Biochemist: The target is a CBM13-containing protein from Gemmataceae, possibly just one domain of it.

Target sequence: MFRISLAAVTLIAMTLTARADDKYVTIALADGRVLAVADDSDDAGPTVVVVKAGDSKAQQWKVVEDGKLLKVVNRKSGKVLDVSENSTEEGGKIIIWEEKADDNDNQRWSWVGDGKAKQLKSKSSSLVLEADEKGAVVQKKADDKAKGQLWTVTEVK

Starting minibinder, 64 residues: QQQQEANRKRVAALKAELRQLQRLLQRAQQGPGVKPDTAKDKAKFIAYVQRQIAKVEAKLKQLQ

What is the site like?

Structural biologist: Mostly acidic loops, including target D39, D43, E85, E98, D102 and D103, around a strand bearing W97. The binder presents two helices joined by a loop. All structures and binding changes here are computed, not measured in the lab.

Biochemist: Each trial mutates the incumbent, the best binder so far. The first is A13R/K35G/Y48M. A13 in helix 1 grazes target A101, loop residue K35 pairs with target D39, and Y48 in helix 2 rests on target E85 and W97. Does this raise, lower or preserve predicted binding?

Structural biologist: Raises it, giving a new incumbent. R13 still only grazes, G35 gives up the salt bridge, and M48 keeps tyrosine's partners. The pose shifts, bringing V49 onto target W97 and R51 into a salt bridge with target E85. Flexible methionine may allow that seating, but no mutation is isolated.

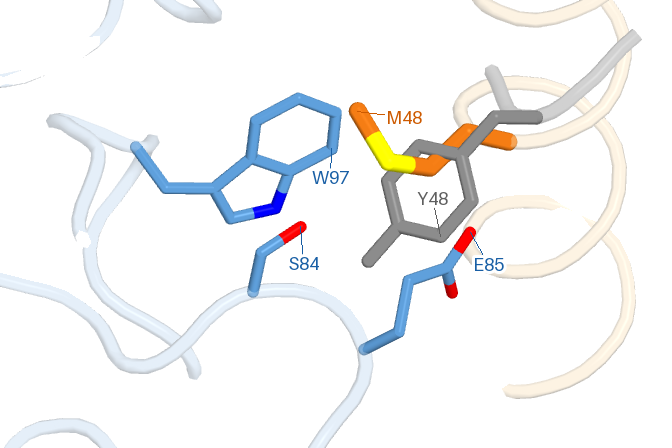
Y48M beside target S84, E85 and W97, with the old side chain gray, the new one orange and target residues blue. Dashes in these pictures mark polar contacts in a single prediction; the text goes by what most predictions agree on, which may be fewer bonds.

Biochemist: Q20 in helix 1 lies against target E98; loop residue G33 has no lasting contact. Categorise Q20R/G33V: affinity-enhancing, reducing or neutral?

Structural biologist: Predicted affinity-enhancing, and both carry forward. R20 keeps the packing, adds a salt bridge to target E98 and hydrogen-bonds to the target E99 backbone. V33 stays unengaged, so arginine's complementary charge is the likelier cause.

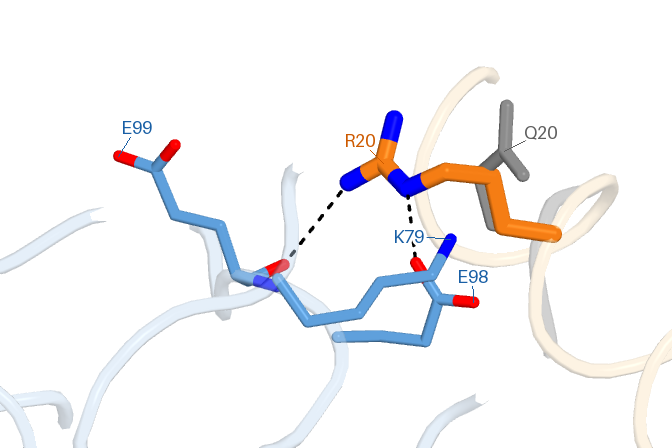
Q20R with target K79, E98 and E99.

Biochemist: In helix 1, E17 lies on target K100 and hydrogen-bonds to the target A101 backbone, while R27 pairs with target D43. Is complex formation favoured or disfavoured by E17R/R27P?

Structural biologist: Strongly disfavoured in the prediction. The binder docks differently, with R17 on target G45 and P46 and P27 disengaged. Both original anchors go, and proline may also disturb the helix.

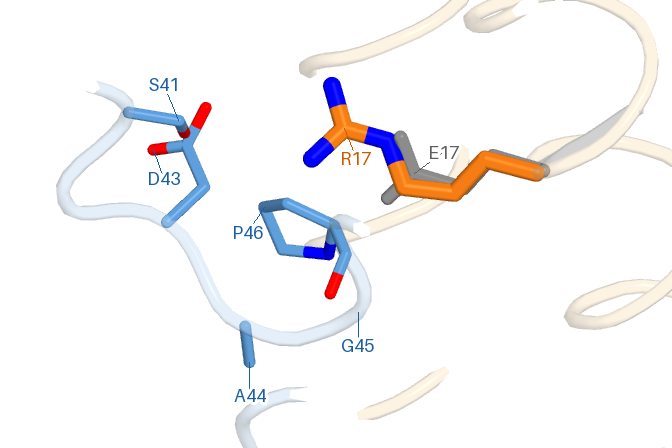
E17R, with the old binder laid onto the new pose, near target D43, G45 and P46.

Biochemist: L24 in helix 1 covers target A44 and W97, and R27 has its bridge to target D43. What's the verdict on L24Y/R27K?

Structural biologist: Unfavourable, with much weaker predicted binding. Y24 keeps target A44 but trades W97 for packing and a hydrogen bond with target E98. K27 only brushes target D43, and R20 loses its backbone bond. Tyrosine may be too bulky, and lysine a poor substitute for arginine's broad charged tip.

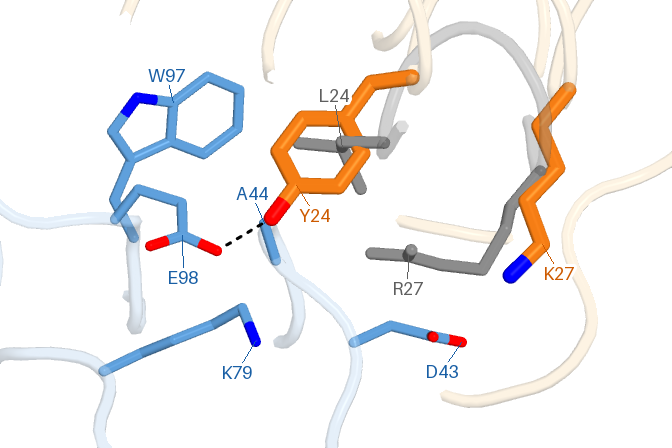
L24Y/R27K among target D43, A44, W97 and E98.

Biochemist: R13 just skims target A101, and loop residue P36 has no regular partner. Does R13I/P36M represent an improvement?

Structural biologist: No, a large predicted regression, without a dependable pose. The old contacts don't explain it.

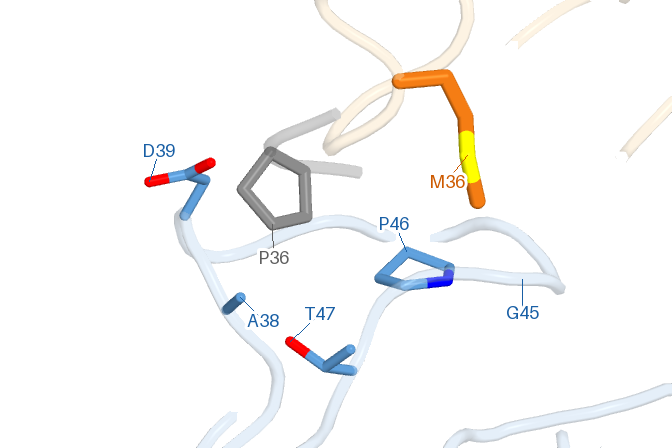
P36M, with the variant laid onto the earlier pose, near target D39, G45 and P46.

Biochemist: Loop residue V34 sits on target G45 and P46, and F45 in helix 2 on target G45 and W97. Is V34K/F45L an upgrade?

Structural biologist: Yes, a predicted upgrade, and the new incumbent. L45 keeps only target W97, K34 has no steady partner, and binder K44 approaches the like-charged target K93. Leucine might fit the tryptophan better, but these contacts don't account for the gain.

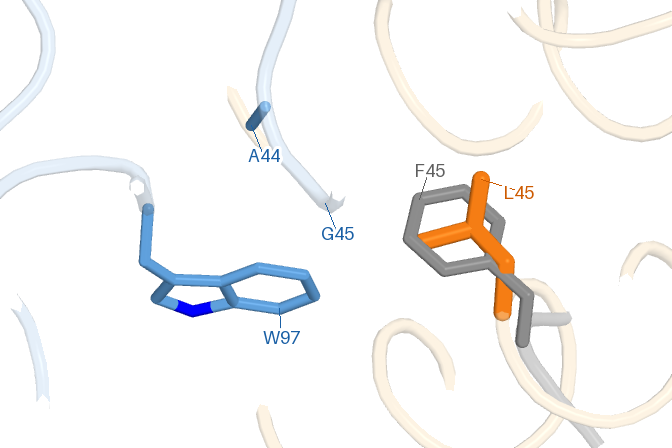
F45L beside target A44, G45 and W97.

Biochemist: V33 has no stable contact, and M48 rests on target E85 and W97. Does V33G/M48Y, restoring two starting residues, raise, lower or preserve predicted binding?

Structural biologist: Lowers it sharply, and no reliable pose emerges. A rigid ring at 48 may no longer fit, or glycine may loosen the loop.

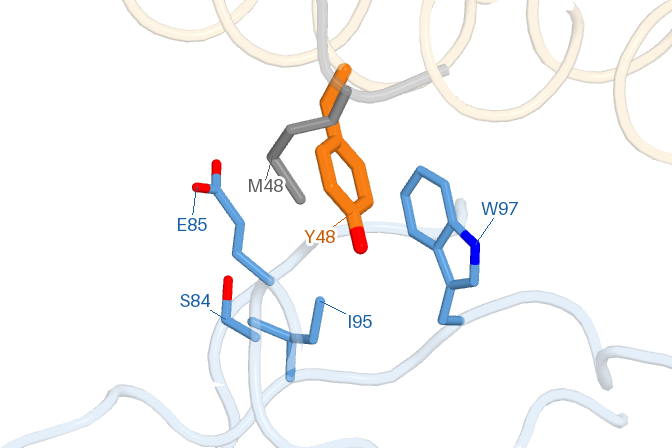
M48Y with target E85, I95 and W97.

Biochemist: Now M48Y/Q52E, both in helix 2. M48 has those same partners, and Q52 leans on target K100. Which category?

Structural biologist: Strongly affinity-reducing, as modelled, again with an uncertain pose. Tyrosine is common to both trials, which casts suspicion on it, although E52 also brings negative charge to an acidic region.

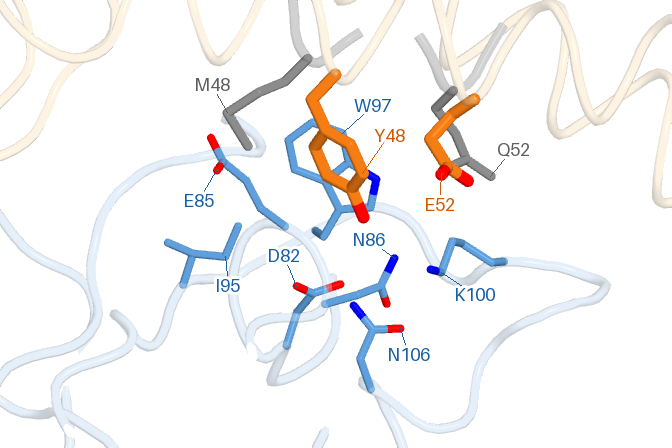
M48Y/Q52E near target E85, W97 and K100.

Biochemist: In helix 2, V49 touches target W97 and R51 bridges to target E85. Does V49Y/R51Q favour complex formation?

Structural biologist: It is predicted to be heavily disfavoured, with no trustworthy placement. Tyrosine could crowd the tryptophan, and neutral glutamine cannot form the salt bridge.

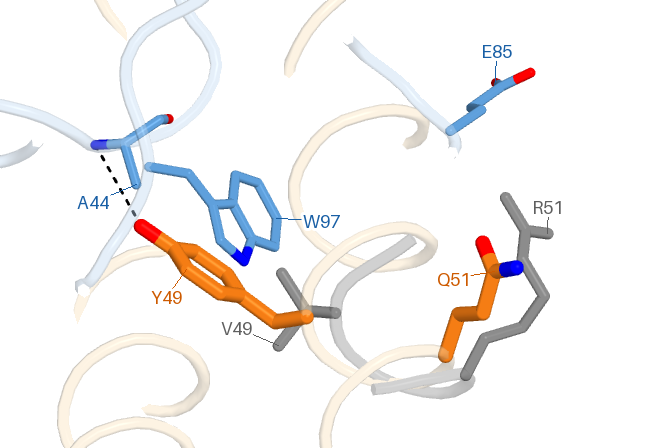
V49Y/R51Q with target A44, E85 and W97.

Biochemist: E17 holds target K100 and A101, while R20 holds target E98 and E99. Your verdict on E17R/R20M?

Structural biologist: Unfavourable: predicted binding weakens. In a different pose, R17 pairs with target D43 and lies on target G45 and P46, while M20 meets target G45 and E85. The new salt bridge apparently cannot replace helix 1's original grip.

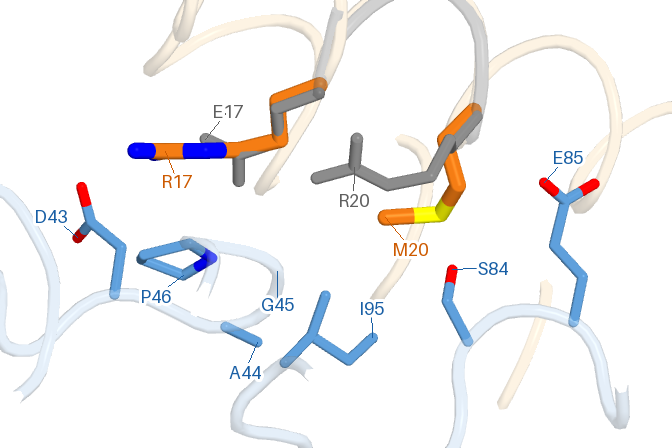
E17R/R20M, with the old binder laid onto the new pose, near target D43, G45, P46 and E85.

Biochemist: Take E17D/L21Y/K34M. E17 again starts on target K100 and A101, L21 in helix 1 contacts target E98, and K34 is free. An improvement?

Structural biologist: No, a major regression in the prediction. D17 keeps the backbone bond but loses target K100, Y21 moves to target W97, and M34 stays free. Q52 switches from target K100 to W97 and K55 pairs with target D103, but L14 leaves target A101. The shorter acid and larger ring may both disturb the fit.

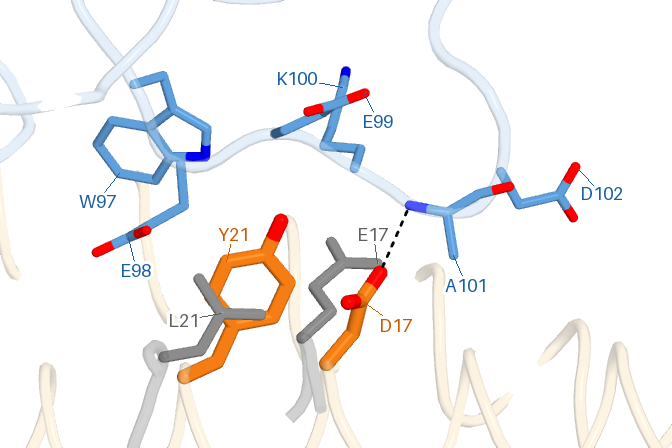
E17D/L21Y near target W97, E98, K100 and A101.

Biochemist: With E17 on target K100 and A101, and L24 on target A44 and W97, is E17I/L24M an upgrade?

Structural biologist: No, a steep predicted downgrade, leaving the pose unresolved. Isoleucine's side chain cannot hydrogen-bond, which may matter, though methionine's share is unknown.

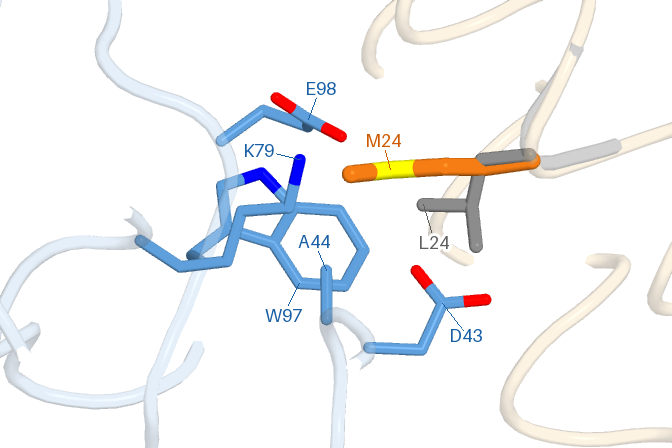
L24M, with the variant laid onto the earlier pose, beside target A44, W97 and E98.

Biochemist: M48 and V49 both touch target W97, and M48 also reaches target E85. Does M48A/V49I raise, lower or preserve binding?

Structural biologist: Lowers it greatly, by prediction. Both still touch the tryptophan, but A48 misses target E85. Methionine's length probably fills space that alanine leaves empty, though the larger I49 could contribute.

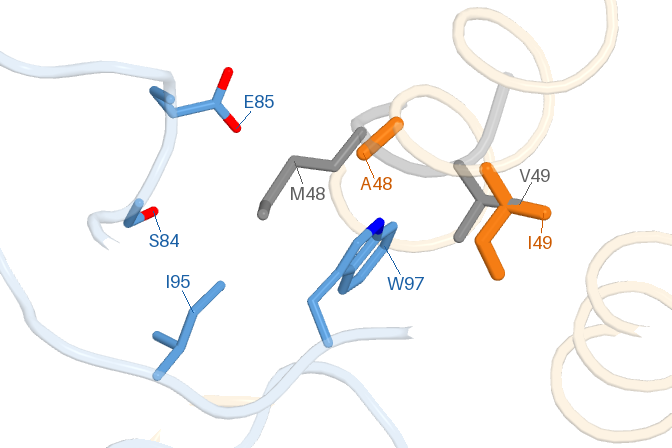
M48A/V49I with target E85, I95 and W97.

Biochemist: L21 lies on target E98, loop residue G35 is unengaged, and L45 lies on target W97. How would you categorise L21A/G35A/L45Y?

Structural biologist: Markedly affinity-reducing in the model. Neither alanine makes steady contact. Y45 keeps the tryptophan and hydrogen-bonds to the target A44 backbone, and the loop gains contacts with target G45, P46 and T47. However, M48 leaves target E85 and Q52 leaves target K100, so the gains seem to cost more valuable packing.

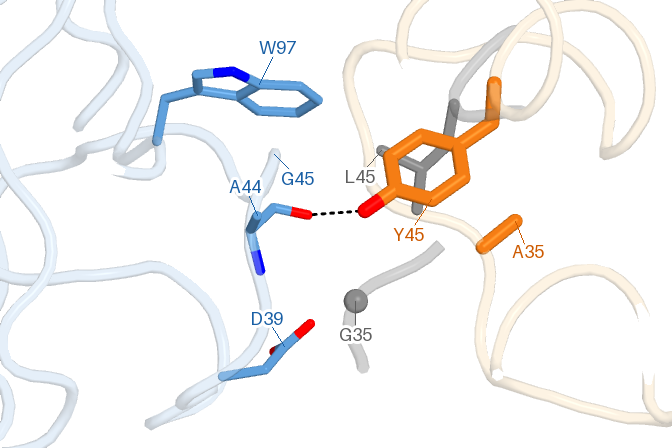
L45Y/G35A near target D39, A44, G45 and W97.

Biochemist: E17 engages target K100 and A101, M48 target E85 and W97, and R51 target E85. Is the complex favoured or disfavoured by E17M/M48I/R51E?

Structural biologist: Strongly disfavoured, with no credible predicted pose. E51 would put an acid opposite an acid, plausibly causing repulsion, but two other contact residues change with it.

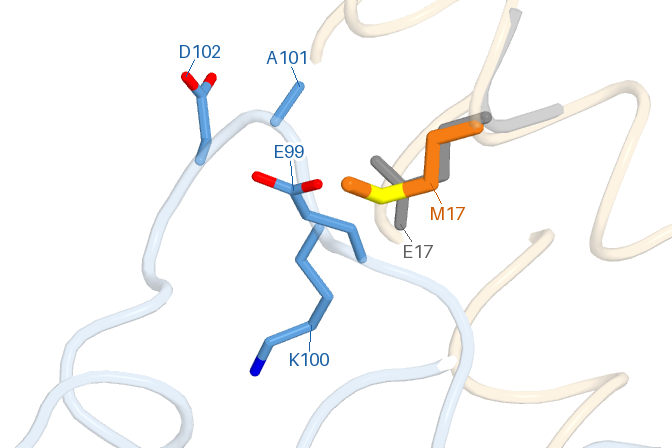
E17M, with the variant laid onto the earlier pose, beside target K100, A101 and D102.

Biochemist: Neither loop proline, P32 nor P36, has a persistent contact. What's the verdict on P32L/P36F?

Structural biologist: Favourable: predicted binding improves, and this becomes the incumbent. F36 covers target G45 and P46, and L32 brushes target D43. V33 now rests on target D43, and K34 on target D39, hydrogen-bonding to its backbone, although L24 loses target A44. Removing the prolines may let the loop settle, with a flat ring suiting the glycine-proline surface. The earlier trial containing M36 suggests hydrophobicity alone may not suffice.

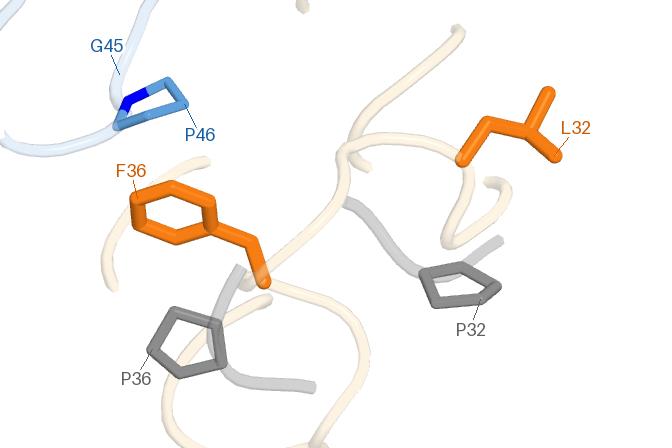
P32L/P36F, with the old binder laid onto the new pose, at target G45 and P46.

Biochemist: R10 in helix 1 pairs with target D102. K59 in helix 2 touches that residue and pairs with target D103. Does R10V/K59D improve binding?

Structural biologist: No, a severe predicted regression. The pose changes and neither new residue holds a contact. This acidic loop probably needs positive partners, and aspartate would repel it.

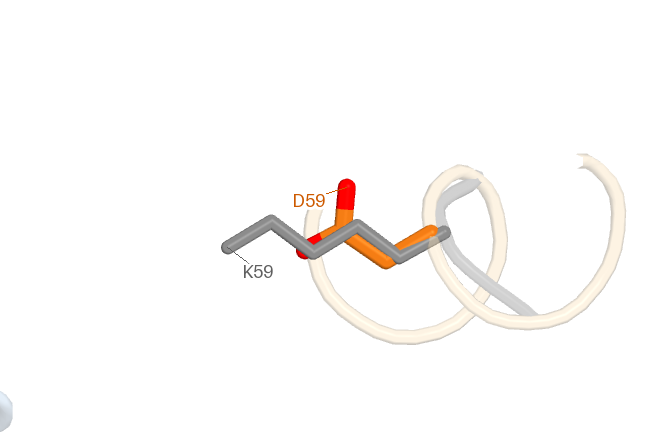
K59D, with the old binder laid onto the new pose and no target residue close enough to draw.

Biochemist: In helix 2, K40 has no steady partner and K44 sits near target K93. Is K40E/K44R an upgrade?

Structural biologist: No, more of a predicted sidegrade, so the incumbent stays. Neither new residue makes lasting contact, suggesting that the lysines' proximity costs little.

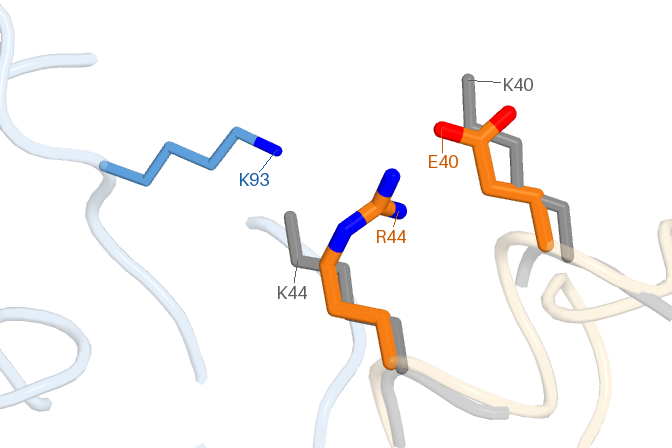
K40E/K44R with target K93.

Biochemist: Which design is best overall?

Structural biologist: The one carrying A13R/Q20R/P32L/G33V/V34K/K35G/P36F/F45L/Y48M. Its predicted binding is far better than the start's, and its modelled interface is confident.

Final sequence: QQQQEANRKRVARLKAELRRLQRLLQRAQQGLVKGFDTAKDKAKLIAMVQRQIAKVEAKLKQLQ

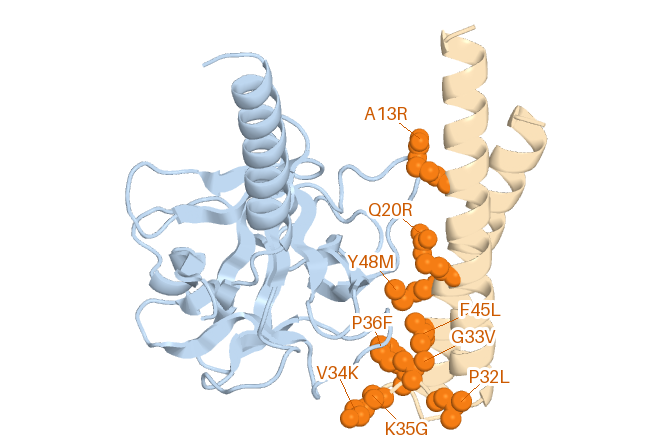
The final complex, with the target pale blue, the binder pale orange and side chains differing from the start as orange spheres.

Biochemist: So what does this target want from a binder?

Structural biologist: The predictions favour aliphatic side chains around target W97: binder L24, L45, M48 and V49, with L21 nearby on target E98. Around these, they favour positive charges facing target acids: R10 to D102, R20 to E98, R27 to D43, R51 to E85 and K59 to D103. Binder E17 is the exception, a glutamate reaching target K100 and the A101 backbone, supported by binder L14 and Q52. In the loop, they favour F36 over target G45 and P46, with V33 and K34 against target D43 and D39.

Because mutations came in groups, individual assignments remain inferences. Still, the predictions argue against introducing tyrosines around target W97, shrinking M48, replacing E17, or neutralising or reversing the charges that face the target's acids.